Minibinder variants against a cobalamin ABC transporter substrate-binding protein

The target is a cobalamin ABC transporter substrate-binding protein from Steroidobacteraceae.

Target sequence: MKPWLAPLLAALWLAPGAQAGEPAPHPMRIVSLNMCVDSIVVELVSHDRIAALSHYARDPQRSTISDAARHLPITYETAEEVVALRPDLVLTSRHSAIATRNALKRVGIRFELFDVPASIEESLAQVRQVAHLLGAEREGEAMVARIQAALDAARLPPDEPPLTAALYQPGGLSAGADTVVGELMELTGLRNIAARYGVEQYRPLPLEVLVSAPPDVLLVGETSPGAPLQAEKIVRHRALRALDSQMTQAVFPARLLYCAGPTMVPAAAALVHAREQAWAVRRTRVRL

Starting binder sequence: KRRKKTPEEAVRDEPLISIILAKFKPLYGLSDEEVEDLIQTFRKSGRNPYTYAFHFQIARQHKN

Every structure and outcome here reflects a computed picture of the interface, not a laboratory measurement.

The first design carries p.Arg47Asn, and predicted binding is far weaker than for the starting binder. In a binder loop, Arg47 hydrogen-bonds to the backbone of target Val116 and forms a salt bridge with target Glu122. Short, neutral asparagine probably cannot replace those links, though the variant cannot be placed reliably.

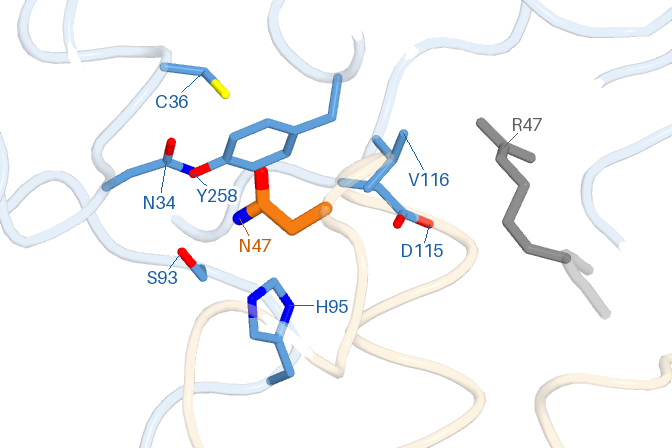
p.Arg47Asn overlaid on the earlier pose, with the old side chain gray, the new one orange and target residues, including His95, Asp115 and Val116, blue. Dashes in these pictures mark polar contacts in a single prediction; a bond that most other predictions lack is treated as absent in the text.

Together, p.Gln40Lys, p.Thr41Gln and p.Arg47Lys are expected to hurt badly. Besides replacing Arg47, they alter binder helix 2, where Gln40 grazes target Ile98 and Thr41 rests against target His95. No dependable pose emerges, so keeping a positive charge at position 47 is not enough in this combination.

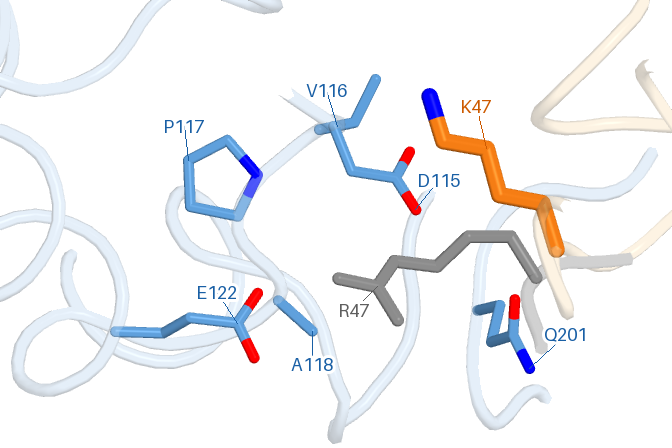
p.Arg47Lys overlaid on the earlier pose, near target Val116, Glu122 and Gln201.

The mutation p.Arg60Leu is predicted to destabilize the complex. Arg60, in binder helix 3, only brushes target Arg62, and the variant's placement is uncertain, so the contacts do not explain the loss.

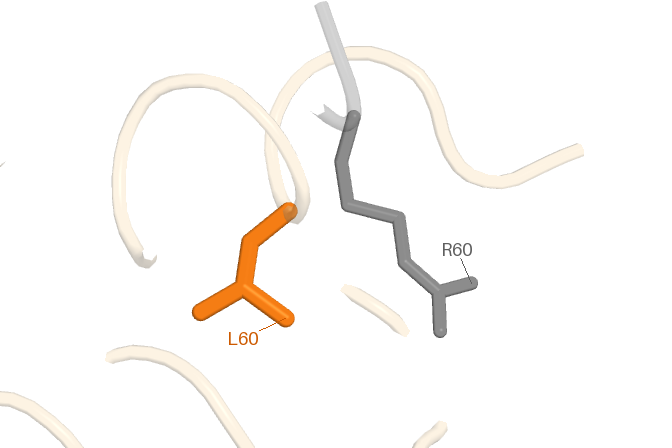
p.Arg60Leu overlaid on the earlier pose, with no target residue near enough to draw.

With p.His55Asn, p.Gln61Gly and p.Asn64Asp, predicted binding is far stronger, and this design becomes the current lead. In helix 3, His55 lies against target His95 and Tyr258, whereas the smaller Asn55 meets target Val116. In the binder's tail, Gly61 keeps a faint contact with target Arg62 and adds one with target Tyr56, while position 64 has no lasting partner before or after.

The binder also shifts. Its Glu34 reaches target Ile98, and its Thr51 gains contact with target Gln201 and a hydrogen bond to the backbone of target Tyr202. In exchange, binder Thr41, Arg47 and Tyr50 part from target His95, Glu122 and Tyr202, respectively. Smaller side chains may let the helix settle differently, but no single mutation can take the credit.

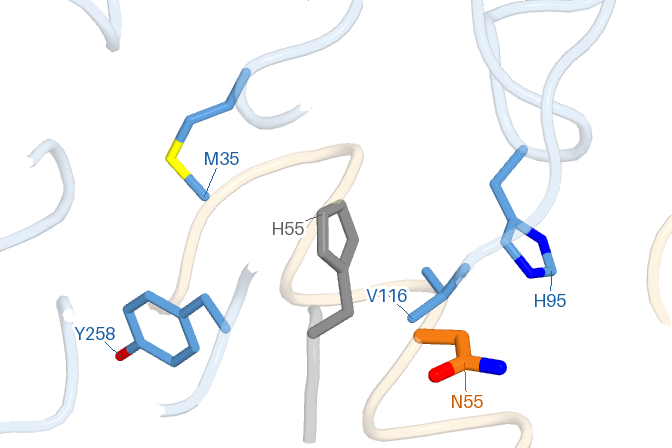
p.His55Asn beside target Met35, His95, Val116 and Tyr258.

A design combining p.Arg47Ser, p.Tyr50Phe and p.Gly61Gln is far inferior by the score. Serine probably cannot span the gap to target Val116 as arginine does. Phenylalanine keeps the ring that lies against target Arg203 and Pro204 but lacks the hydroxyl, and glutamine makes the tail less flexible. Without a trustworthy pose, the cause stays open.

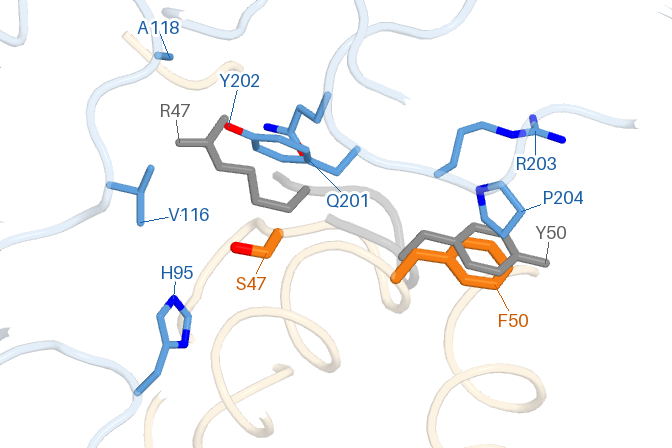
p.Tyr50Phe and p.Arg47Ser near target Val116, Tyr202, Arg203 and Pro204.

On its own, p.His62Phe is predicted to boost binding, and it joins the current lead. This tail position gives up a hydrogen bond to target Tyr258 but still presses against it, and keeps its backbone hydrogen bond to target Arg62. Phenylalanine also leans on that arginine, suggesting that a nonpolar ring fits these neighbors better than a polar one.

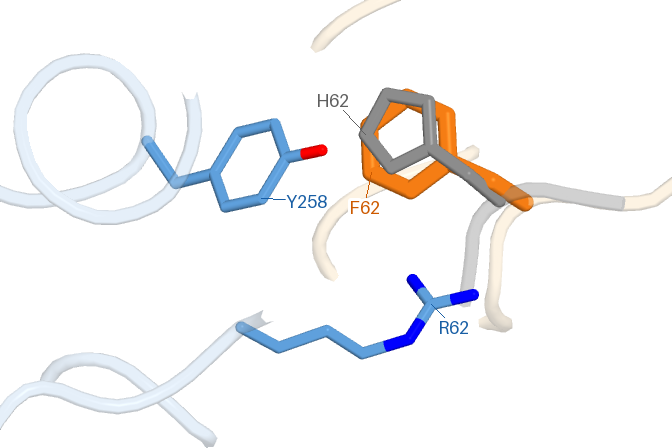
p.His62Phe with target Arg62 and Tyr258.

Applied to the current lead, p.Arg47Asn leaves predicted binding about the same and is not kept. The binder trades a hydrogen bond to the backbone of target Val116 for one to target Gln201. Arg47 has already lost its salt bridge here, which may be why a mutation so costly in the starting binder is now tolerated.

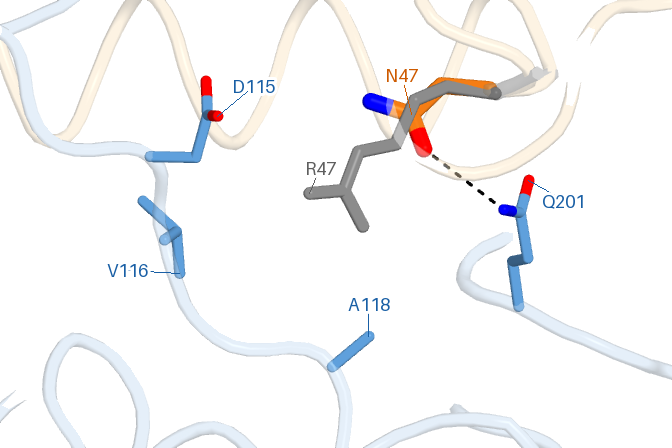
p.Arg47Asn among target Asp115, Val116, Ala118 and Gln201.

The combination of p.Arg3Tyr, p.Asn55Gly and p.Ile58Leu is predicted to diminish binding sharply. Near the binder's N terminus, position 3 loses its salt bridge to target Glu200. In helix 3, Gly55 leaves target Val116 and only skims target His95, while Leu58 keeps target Tyr258 but exchanges Val116 for Met35 and Cys36. Binder Phe54 also loses target Leu257. The missing charge pair, altered packing and glycine's tendency to loosen helices could all contribute.

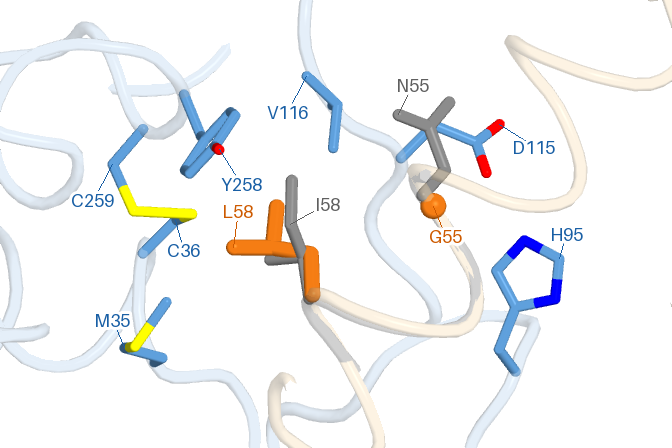
p.Ile58Leu and p.Asn55Gly near target Met35, Cys36, His95, Val116 and Tyr258.

Predicted binding is much weaker with p.Tyr52Asn. From helix 3, Tyr52 rests against target His95. The variant has no reliable pose, but asparagine plausibly offers too little surface to replace the aromatic ring.

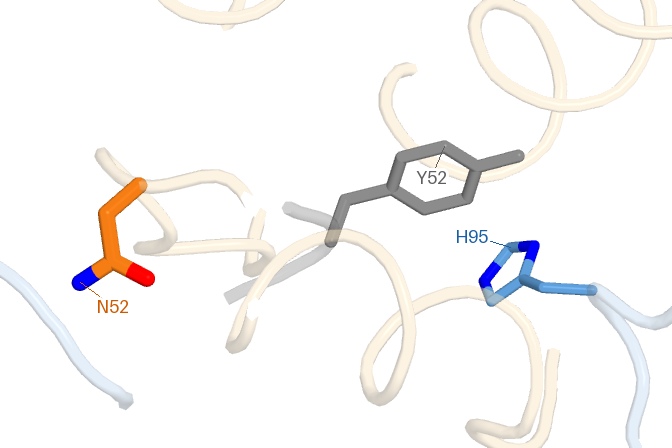
p.Tyr52Asn overlaid on the earlier pose, beside target His95.

The loop mutation p.Asn48Ser is expected to hurt greatly. Both residues hydrogen-bond through their backbone to target Gln201, but only asparagine also bonds to the backbone of target Tyr202, probably because serine is too short. Farther away, binder Phe62 loses its backbone bond to target Arg62.

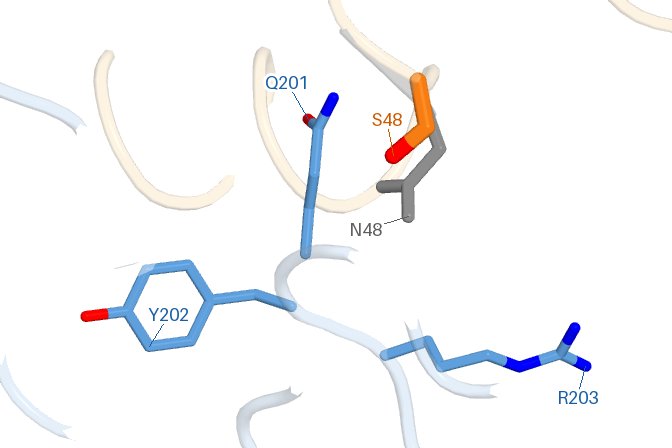
p.Asn48Ser alongside target Gln201, Tyr202 and Arg203.

Introducing p.Thr41Phe, p.Asn55Asp and p.Phe62Asn is predicted to destabilize the complex severely. Binder Thr41 has no persistent contact to lose. Aspartate, however, puts a charge where Asn55 meets nonpolar target Val116, and Asn62 lacks the ring that lies against target Arg62 and Tyr258. Either could matter, but the variant's placement is too uncertain to tell.

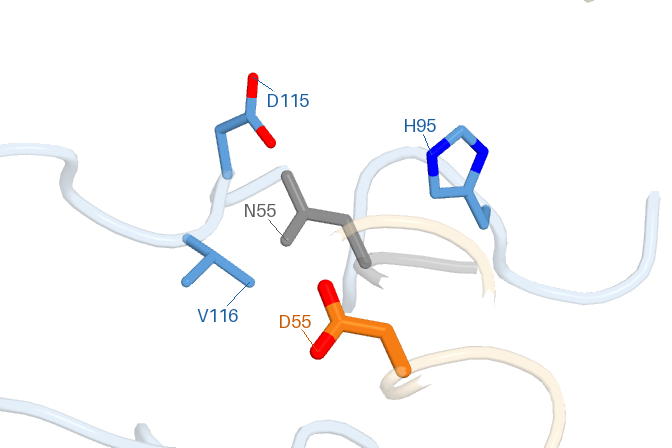
p.Asn55Asp overlaid on the earlier pose, near target His95, Asp115 and Val116.

With p.Phe56Tyr in helix 3, the design is far inferior by the score. Packing against target His95 gives way to a hydrogen bond to its backbone, and the binder moves. Binder Tyr50 gains target Leu173 and Tyr202, and binder Tyr52 bonds to target Asp115. However, binder Arg3 loses target Glu200, and binder Thr51 loses its packing against target Gln201 and its bond to target Tyr202. The added hydroxyl seems to favor a poorer overall fit.

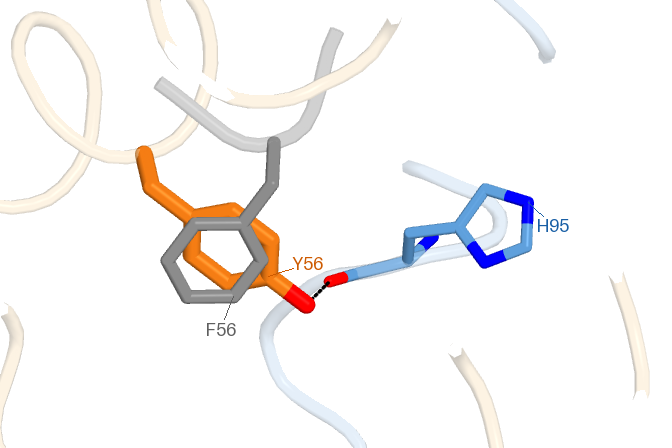
p.Phe56Tyr beside target His95, with the old binder overlaid on the new pose.

The mutation p.Phe54Leu is predicted to diminish binding. From helix 3, Phe54 spans a hydrophobic patch of target Leu173, Tyr202, Leu257 and Tyr258. Leucine reaches only the tyrosines, so the ring's breadth appears to matter. Binder Ile58 gains target Met35, but binder Arg47 and Phe62 lose their hydrogen bonds, and Phe62 leaves target Tyr258.

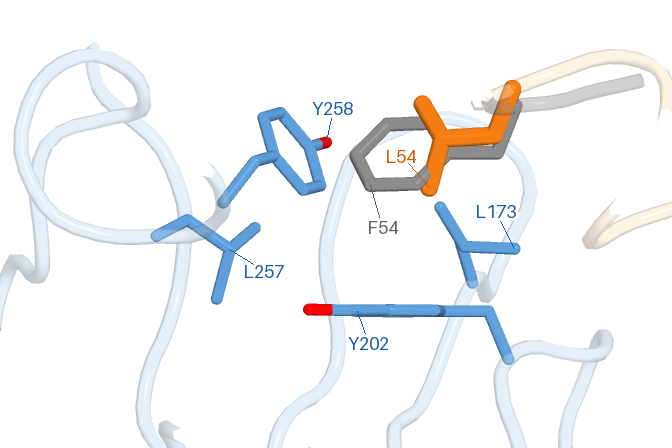
p.Phe54Leu among target Leu173, Tyr202, Leu257 and Tyr258.

For p.Ile58Val, predicted binding is weaker. Valine still touches target Val116 and Tyr258, while binder Gly46 loses a backbone hydrogen bond to target Gln201. The shorter side chain may fill the space less snugly, though the local contacts do not show it.

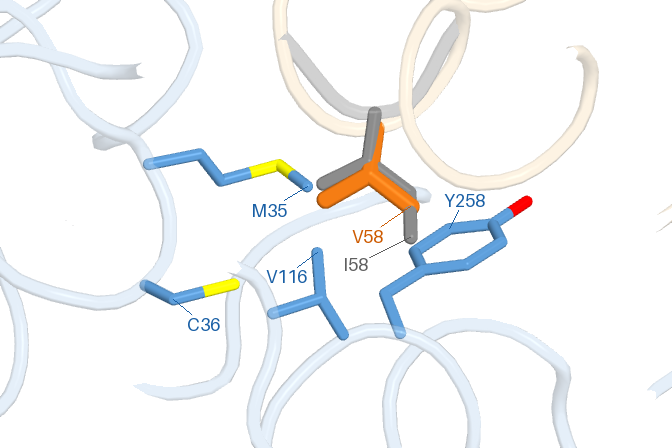
p.Ile58Val near target Met35, Cys36, Val116 and Tyr258.

The best design overall is the current lead, carrying p.His55Asn, p.Gln61Gly, p.His62Phe and p.Asn64Asp. It is far superior to the starting binder by the score, and its interface is predicted with confidence.

Final binder sequence: KRRKKTPEEAVRDEPLISIILAKFKPLYGLSDEEVEDLIQTFRKSGRNPYTYAFNFQIARGFKD

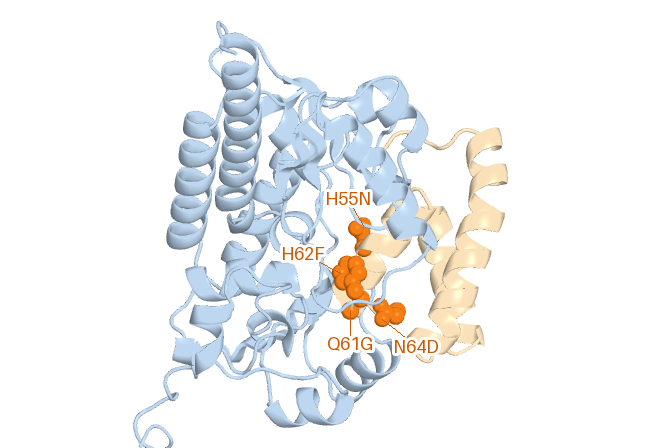
The whole final complex, with the target pale blue, the binder pale orange and side chains that differ from the start as orange spheres.

Against this target, the predictions favor a helix rich in large hydrophobic side chains: binder Phe54 across the patch around target Leu173 and Tyr258, Ile58 against target Val116 and Tyr258, and Tyr52 and Phe56 against target His95. Before the helix, they favor binder Asn48 bonding to the backbone of target Tyr202, and after it, a nonpolar ring at binder position 62 against target Arg62 and Tyr258. Binder Asn55, Gly61 and Asp64 are supported only as a group. Position 47 accepts arginine, or asparagine in the shifted pose.

The predictions argue against shrinking binder residues 48, 52, 54 or 58, putting leucine at 60, or adding a hydroxyl at 56, where a new hydrogen bond comes with lost contacts elsewhere.